# Side-chain swaps in an antibody Fv against a cupin protein

The target is a cupin type-2 domain-containing protein from Desulfitibacter.

Target sequence: MVKTVDIKNVEWRPHPNPKCVKTYLKPLLTPADDPNLRTALMKIEPGGIIPAHTHETLEFFYFLEGEGIMTKGKVEEKAVPGQGVNVPLGITHGLKNETLYDLVFLSCFAPGNK

Starting Fv, numbered sequentially along each chain: VH: EVQLVESGGGLIQPGGSLRLSCAASGLDFNEYSMSWVRQAPGKGLEWVSVIGMDGKTVYADSVKGRFTISRDNSKNTLYLQMNSLRAEDTAVYYCARIFVLGHSWGQGTLVTVSS VL: DIQMTQSPSSLSASVGDRVTITCQASQDVRESVNWYQQKPGKAPKLLIYDTYDLETGVPSRFSGSGSGTDFTFTISSLQPEDIATYYCQQRFNNWSTFGQGTRLEIK

Folding the sequences together gives this model.
Amino acid sequence: MVKTVDIKNVEWRPHPNPKCVKTYLKPLLTPADDPNLRTALMKIEPGGIIPAHTHETLEFFYFLEGEGIMTKGKVEEKAVPGQGVNVPLGITHGLKNETLYDLVFLSCFAPGNK
Amino acid sequence: EVQLVESGGGLIQPGGSLRLSCAASGLDFNEYSMSWVRQAPGKGLEWVSVIGMDGKTVYADSVKGRFTISRDNSKNTLYLQMNSLRAEDTAVYYCARIFVLGHSWGQGTLVTVSS
Amino acid sequence: DIQMTQSPSSLSASVGDRVTITCQASQDVRESVNWYQQKPGKAPKLLIYDTYDLETGVPSRFSGSGSGTDFTFTISSLQPEDIATYYCQQRFNNWSTFGQGTRLEIK
């Protein structure tokens, strides 16, 4: 079935992982919709962090607003609007907001039911 | 290894001005927020100001309008311009990376405001 | 804006004792509380971040717990080198605030 999600109608939820700091999400495509892909609009407020970690999923991030510092394995690189970043299975990654603005990005996970 | 080294402290009369510097090494300075934290003799830690990677700034109410935080990314240096100094500004001033996490602190530089 | 009230202000204990320090936030700060150790004449050192997580190289005798407004810092078995002043800090908003500090001494 075709589904439309208007983010005006979705509330920011605190990230369920308590190790994430000042991080919120709006679910878009959920595992109930499709087991192959999960997506959410993400927000990291000033000084917030998604700690460095690894996953059993392929991940893709597309940055919309603000700036962040992304951990990519052993290096850190700036993330800016218009960039897309793929994260292969098993690669350590994390994200932090060293600015005084919100960092907003689209997150995608495949498969979505993990 | 990250190192932060403050300088510019000293004795100044009330109403005077000082500029503190913090030299940073061992990090990609332009990718980090930087903060000043102070500690009056025998007292606790008081956050003073932060400057983000984006150059935006926030100040504690006690120093707004009198202190200015700035950075020179080409020199890996953080600054605190302190104007209209008062006796209650007497403290050790630390340069620190505390906005995201509190991993790195300098040794501090003493500012004494006294007649 | 957010105040952090730390208790006790000072504390004496013996080597091997369990030591507990508390911190209360004036509003809900979720799990955004750090704990620092400061030895005389030295800069503060981060021990615990985000309420529960030990900084790299910090001994496992240090721990933290809490959520919302009430937070606890614990040393499970006090060692002589733990003489210091301990501070909590909230990171919920842009202007971090610290507790008043707890001076810990060994009997």
């Amino acid at each position: 079935m075709v589904k439309t999600v208007d983010i005006k109608n979705v509330e920011w939820r605190p990230h369920p992982n308590p190790k994430c700091v000042k991080t919120y999400l709006k679910p878009l495509l959920t595992p109930a919709d499709d087991p192959n892909l999960r997506t959410a609009l993400m927000k990291i407020e000033p000084g917030g962090i998604i700690p460095a970690h690894t996953h059993e999923t392929l991940e893709f991030f597309y940055f919309l607003e603000g700036e962040g510092i992304m951990t990519k394995g052993k290096v850190e690189e700036k993330a800016v609007p218009g960039q897309g970043v793929n994260v292969p299975l098993g690669i350590t990654h994390g994200l932090k907001n060293e600015t005084l603005y919100d960092l907003v990005f689209l997150s995608c996970f495949a498969p979505g039911n993990k | 290894e990250v190192q932060l080294v403050e300088s510019g402290g000293g004795l100044i009369q009330p109403g005077g001005s000082l500029r503190l510097s913090c030299a940073a090494s061992g990090l990609d300075f332009n990718e980090y927020s930087m903060s000043w934290v102070r500690q009056a003799p025998g007292k606790g830690l008081e956050w003073v100001s932060v400057i983000g990677m984006d150059g935006k700034t926030v100040y504690a109410d006690s120093v707004k309008g009198r202190f200015t935080i700035s950075r020179d990314n080409s020199k890996n240096t953080l600054y605190l311009q302190m104007n209209s100094l008062r006796a209650e500004d007497t403290a050790v001033y630390y340069c620190a990376r505390i906005f995201v996490l509190g991993h790195s602190w300098g040794q501090g530089t003493l500012v004494t405001v006294s007649s | 804006d957010i105040q952090m009230t730390q208790s006790p202000s000072s504390l004496s204990a013996s080597v091997g004792d369990r030591v507990t320090i508390t911190c209360q936030a004036s509003q809900d700060v979720r799990e955004s509380v750090n704990w620092y150790q400061q030895k005389p004449g030295k800069a503060p050192k981060l021990l615990i971040y985000d309420t529960y997580d030990l900084e790299t190289g910090v001994p496992s005798r240090f721990s933290g717990s809490g959520s919302g407004t009430d937070f606890t810092f614990t040393i499970s078995s006090l060692q002589p080198e733990d003489i210091a002043t301990y501070y909590c800090q909230q990171r919920f908003n842009n202007w971090s605030t610290f507790g008043q500090g707890t001076r810990l001494e060994i009997k």

All structures and binding changes here are a model's predictions, not measurements.

## Candidate 1

VH Tyr32 grazes target Glu76, Lys96 and Glu98, while VL Arg91 hydrogen-bonds to target Lys22 and Gly47. What do VH Y32D and VL R91L do to the starting baseline?

Predicted binding is greatly reduced, with no reliable model of the complex. Leucine removes a positive charge near target Lys22, but lost hydrogen bonding, or aspartate's repulsion of the glutamates, may outweigh that relief.

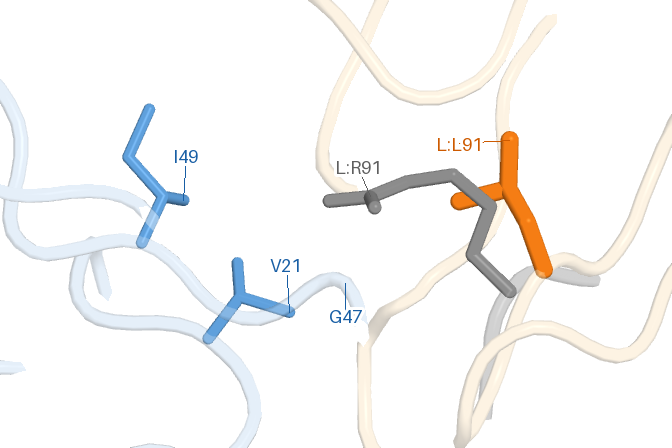
VL R91L is overlaid on the baseline's pose, with the old side chain gray, the new one orange, and target Val21, Gly47 and Ile49 blue. Each close-up shows one of several predicted models, with close polar atoms joined by dashes; only those that persist from model to model count as bonds in the text.

## Candidate 2

VH Val50 rests against target Leu100, VH Thr57 brushes it, and VL Asp53 forms a salt bridge with target Lys19. How do VH V50A, VH T57N and VL D53N fare?

They come out far behind in the prediction, which cannot place the Fv with confidence. Alanine probably covers less of the leucine, and neutral asparagine cannot keep the salt bridge.

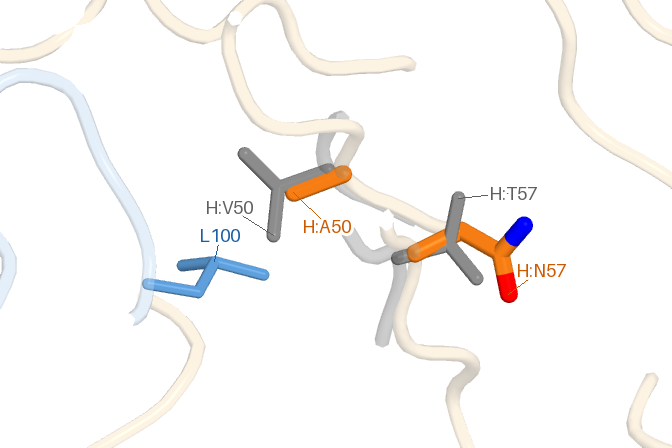
VH V50A and T57N are overlaid on the baseline's pose beside target Leu100.

## Candidate 3

VH Met53 contacts target Ile69, Lys78, Glu98 and Thr99, and VH Val100 meets target Gly47, Lys96 and Glu98. What if VH M53L and V100I accompany VL D53N, at the bridge to target Lys19?

The candidate badly underperforms in silico, and its docking is uncertain. Both VH swaps stay hydrophobic, so altered shape or the missing VL charge could be responsible.

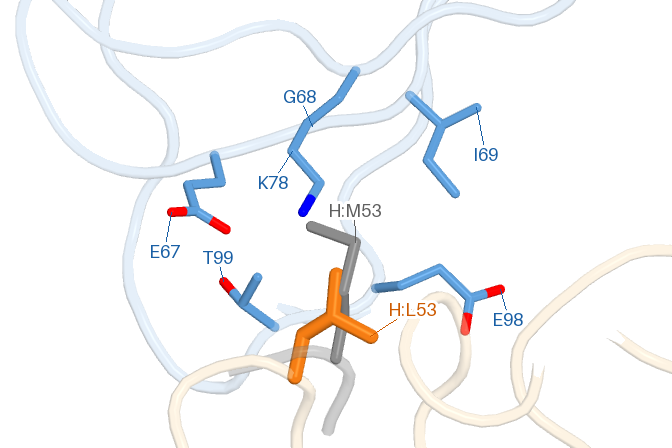
VH M53L is shown with target Ile69, Lys78, Glu98 and Thr99.

## Candidate 4

VL Arg30 skims target Pro14 and His15, while VL Arg91 and Asn93 make backbone hydrogen bonds to target Lys22. What follows from VL R30I, R91S and N93K?

A much weaker binder is expected, and no dependable arrangement emerges. Serine may be too short to replace arginine's bond to target Gly47, and the new lysine may repel target Lys22.

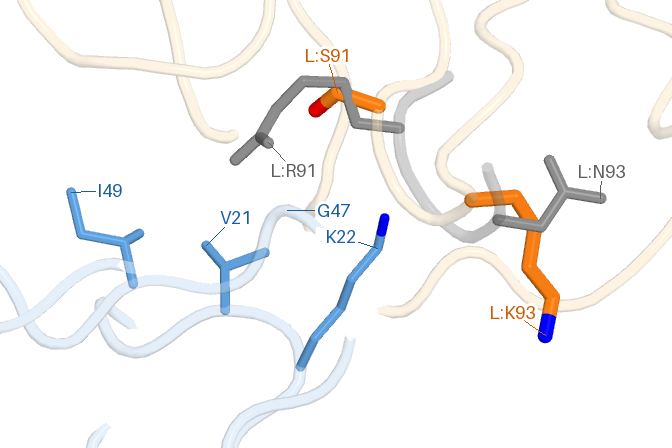
VL R91S and N93K are overlaid on the baseline's pose near target Lys22 and Gly47.

## Candidate 5

VH Gly52 lightly touches target Glu98 through Leu100, VH Phe99 lies against target Pro46, Gly47 and Leu100, and VL Asn93 bonds to target Lys22. Where do VH G52S, VH F99M and VL N93E lead?

Predicted binding falls sharply, leaving the new contacts unresolved. Flexible methionine may not replace the flat ring, or serine may crowd the target loop.

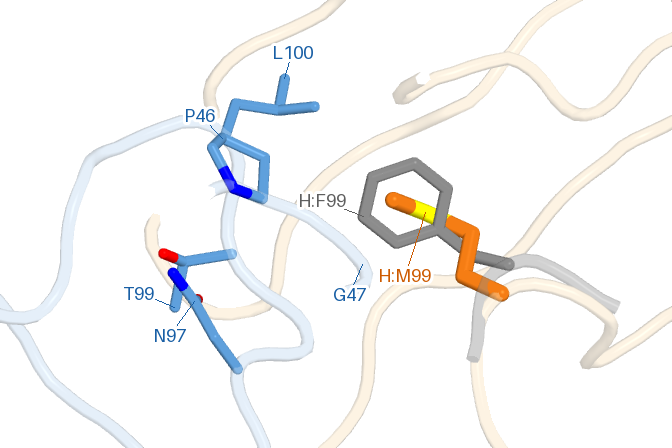
VH F99M appears beside target Pro46, Gly47 and Leu100.

## Candidate 6

VH Asp54 hydrogen-bonds to the backbone of target Leu100, VH Lys56 lies along target Leu100 and Tyr101, and VH Val100 contacts target Gly47, Lys96 and Glu98. What happens with VH D54T, K56V and V100E?

This candidate trails far behind in silico, without a convincing placement. Short, branched residues may lose hold of the loop, and glutamate could repel target Glu98.

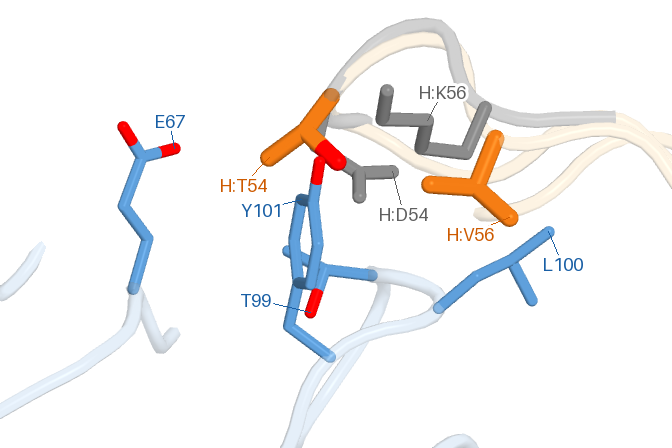
VH D54T and K56V are overlaid on the baseline's pose near target Thr99, Leu100 and Tyr101.

## Candidate 7

VH Ser33 bonds to target Glu98 through both backbone and side chain, VL Val33 has no consistent contact, and VL Phe92 just reaches target Lys22. How do VH S33A, VL V33L and VL F92W compare?

Predicted binding is improved, and all three enter the baseline. VL Trp92 spreads over target Val21, Lys22 and Tyr24, adding a backbone hydrogen bond to Lys22. VH Ala33 keeps the backbone bond, while VL Leu33 stays off the interface. VH Phe99 and Val100 gain contact with target Glu98 and Ile49, respectively. The larger ring plausibly helps, though its effect is not isolated.

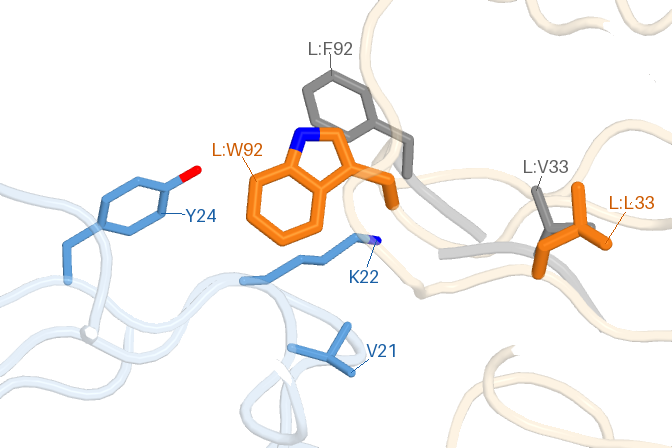
VL F92W and V33L are shown with target Val21, Lys22 and Tyr24.

## Candidate 8

VH Glu31 touches target Ile69 and, like VH Tyr32, sits near target Glu76, while VH Phe99 spans target Pro46, Gly47, Glu98 and Leu100. What comes of VH E31V, Y32E and F99Q?

The result is expected to be a far weaker binder, with no trustworthy pose. Losing two aromatic rings likely costs packing, and a negative charge simply moves next door, still near target glutamates.

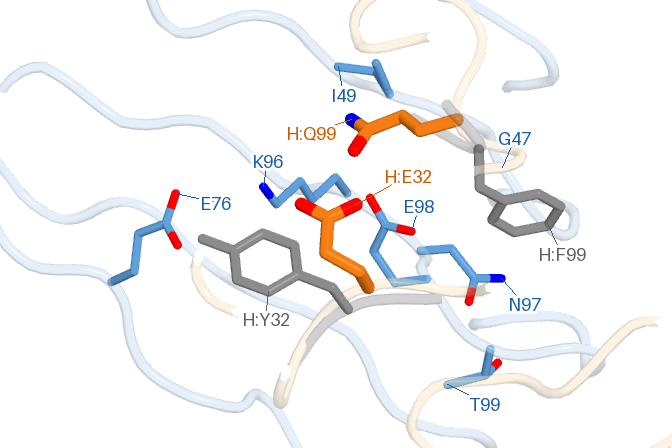
VH F99Q and Y32E appear with target Gly47, Glu76, Lys96 and Glu98.

## Candidate 9

VH Val100 nestles among target Gly47, Ile49, Lys96 and Glu98, and VL Ser32 grazes target Val21. What is the effect of VH V100M with VL S32N?

The pair underperforms in silico. Methionine reaches target Asn97 but gives up Ile49, and asparagine only brushes target Val21 and Lys22. VL Trp92 loses target Val21, and VL Asn93 its bond to target Lys22, suggesting a shifted fit.

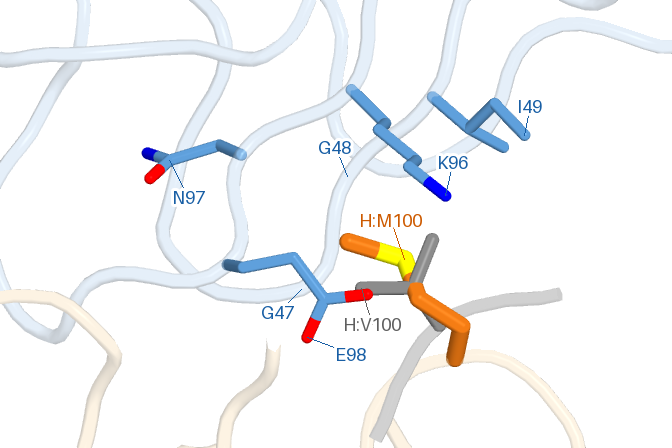
VH V100M is shown among target Gly47, Ile49, Lys96, Asn97 and Glu98.

## Candidate 10

VH Tyr32 skirts target Glu76, Lys96 and Glu98, VH Leu101 leans on target Ile49, and VL Asp53 pairs with target Lys19. How do VH Y32W, VH L101I and VL D53L perform?

Predicted binding drops steeply, and the complex is poorly defined. The forfeited salt bridge, tryptophan's bulk and isoleucine's branching are all possible causes.

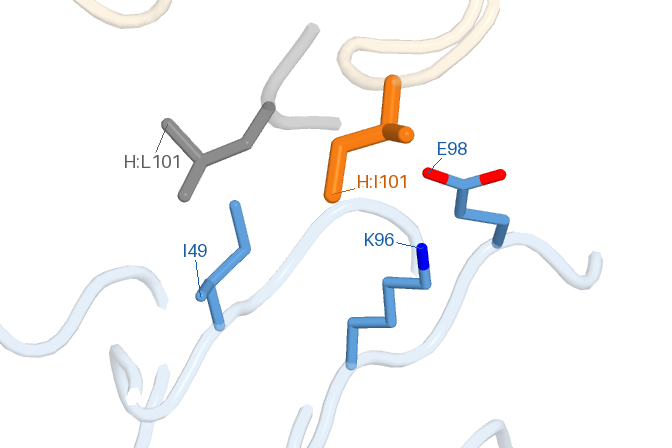
VH L101I appears near target Ile49, Lys96 and Glu98.

## Candidate 11

VL Asp53 holds target Lys19 by charge, and the VL Asn93 backbone bonds to target Lys22. What changes with VL D53V and N93R?

The candidate comes out behind in the prediction. Valine makes no lasting contact, and arginine hydrogen-bonds to target Tyr24. VL Tyr52 and Asn94 pick up bonds to target Lys19 and Lys22, respectively, apparently too little to offset the lost salt bridge.

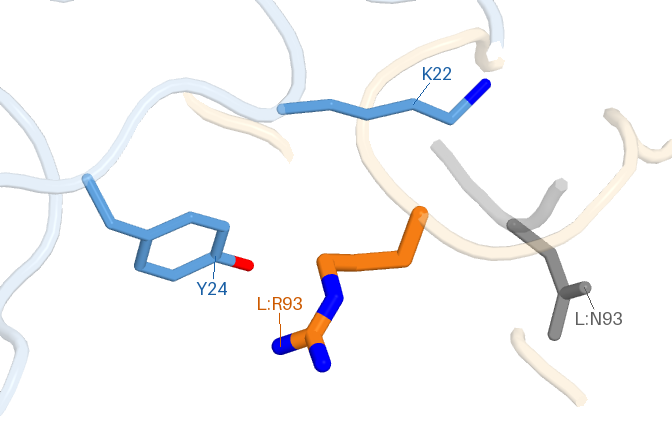
VL N93R is shown with target Lys22 and Tyr24.

## Candidate 12

VH Gly52 borders the target's Glu98 loop, VL Asp50 skims target Lys19 and Val21, and VL Arg91 bonds to target Lys22 and Gly47. What results from VH G52S, VL D50R and VL R91I?

The prediction puts them far behind and yields no credible docking. Arginine may repel target Lys19, serine may crowd the loop, and isoleucine's side chain cannot hydrogen-bond.

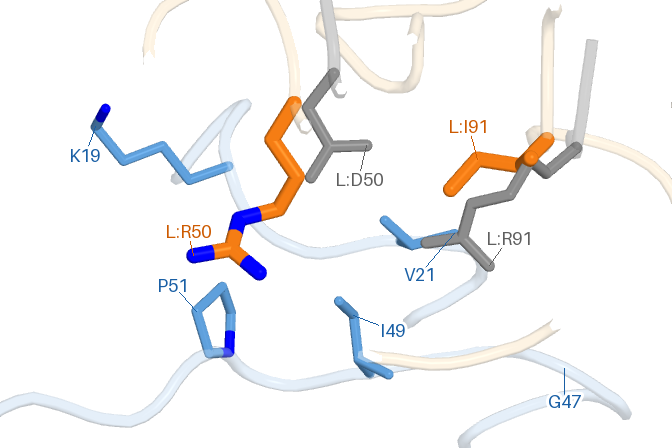
VL R91I and D50R appear with target Lys19, Val21 and Gly47.

## Candidate 13

VH Glu31 meets target Ile69 close to the like-charged Glu76, and VH Met53 stretches across target Ile69, Lys78, Glu98 and Thr99. Where do VH E31L and M53S land?

They outperform the baseline in silico and are carried forward. Leucine contacts target Ile69 and Lys78, while serine keeps the backbone-to-backbone bond with target Glu98 and adds another to that backbone. VH Tyr32 now hydrogen-bonds to target Glu76 and rests on Glu98.

Relieved repulsion and new bonds probably outweigh the costs: VH Arg97 nears target Lys96, and VL Arg30, Trp92 and Asn93 lose interactions with target His15, Val21 and Lys22, respectively.

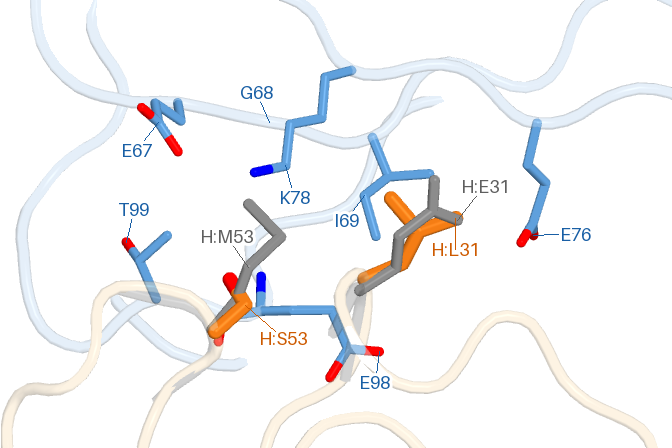
VH M53S and E31L are shown with target Ile69, Glu76, Lys78 and Glu98.

## Candidate 14

VH Gly52 brushes target Glu98 and Leu100, and VL Asp50 now presses on target Val21. What do VH G52R and VL D50S bring?

Predicted binding is much reduced, and the Fv's position is unclear. Since candidates with serine at VH 52 also trail, there may be little room for any side chain.

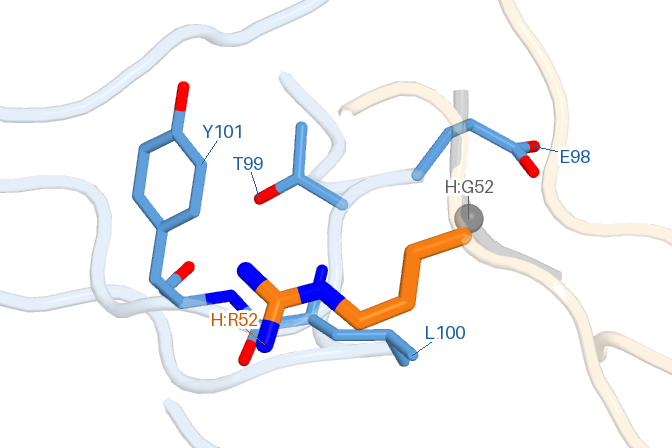
VH G52R is overlaid on the baseline's pose beside target Glu98 through Tyr101.

## Candidate 15

VH Ala33 bonds to target Glu98, VL Asp50 contacts target Val21, and VL Arg91 links target Lys22 and Gly47. How do VH A33D, VL D50Y and VL R91Y turn out?

They underperform heavily in silico, giving no reliable contacts. Aspartate likely repels target Glu98, and the rigid tyrosine rings may fit poorly.

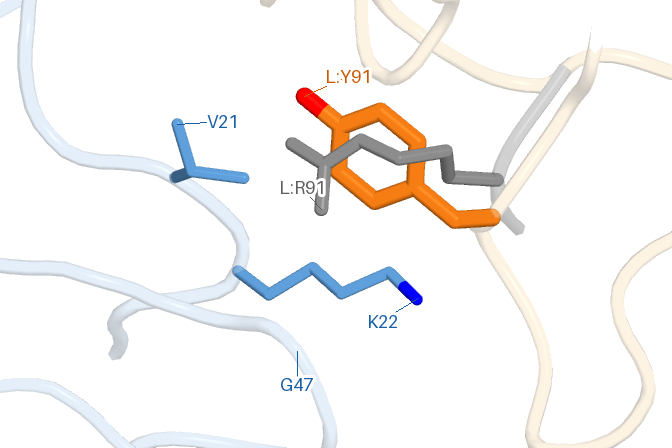
VL R91Y appears beside target Val21, Lys22 and Gly47.

## Candidate 16

VH Lys56 flanks target Leu100 and Tyr101, VH Leu101 now lacks a regular partner, and VL Ser32 grazes target Val21 and Lys22. What about VH K56R, VH L101E and VL S32V?

This candidate comes out ahead in the prediction and becomes the baseline. Arginine preserves lysine's contacts, glutamate forms a salt bridge with target Lys96, and both valine and VL Trp92 settle against target Val21. Charge pairing and hydrophobic cover may each contribute.

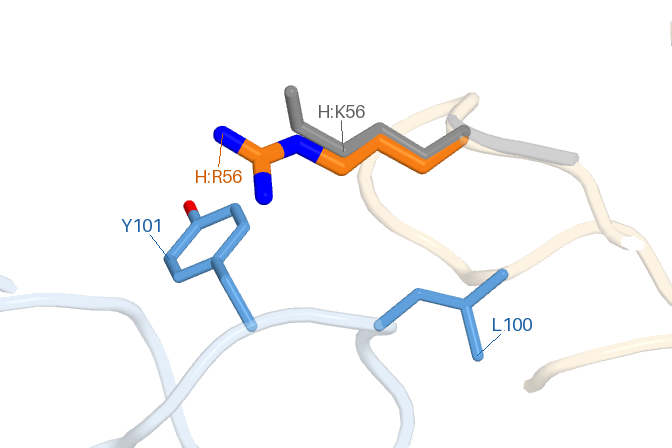
VH K56R is shown with target Leu100 and Tyr101.

## What the predictions favor

Candidate 16 is the best design, expected to be a far stronger binder than the start. It carries VH E31L, S33A, M53S, K56R and L101E, with VL S32V, V33L and F92W.

Final sequence: VH: EVQLVESGGGLIQPGGSLRLSCAASGLDFNLYAMSWVRQAPGKGLEWVSVIGSDGRTVYADSVKGRFTISRDNSKNTLYLQMNSLRAEDTAVYYCARIFVEGHSWGQGTLVTVSS VL: DIQMTQSPSSLSASVGDRVTITCQASQDVREVLNWYQQKPGKAPKLLIYDTYDLETGVPSRFSGSGSGTDFTFTISSLQPEDIATYYCQQRWNNWSTFGQGTRLEIK

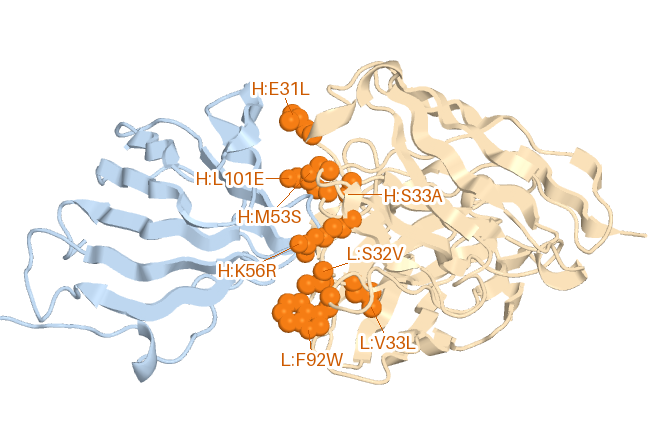
The whole final complex shows the target in pale blue, the binder in pale orange, and side chains differing from the start as orange spheres.

The modelled interface centers on the target stretch from Lys96 to Tyr101. There, the predictions favor small residues at VH 33 and 53 that bond to target Glu98, a hydrogen-bonding aspartate at VH 54, and a long side chain at VH 56. VH Val50, Phe99 and Val100, with VL Trp95, supply hydrophobic packing.

Around that core, they favor an acid at VH 101 facing target Lys96, leucine at VH 31 against target Lys78, and tyrosine at VH 32 bonding to target Glu76. A small hydrophobe at VL 32 and a large aromatic at VL 92 cover target Val21.

They disfavor enlarging VH Gly52, replacing VH Phe99 or Val100, and placing acids near target Glu98 at VH 32, 33 or 100. Every candidate replacing VL Asp53 or Arg91 also trails, although neither is among the final design's main contacts. Because the swaps always come in groups, each preference remains an inference.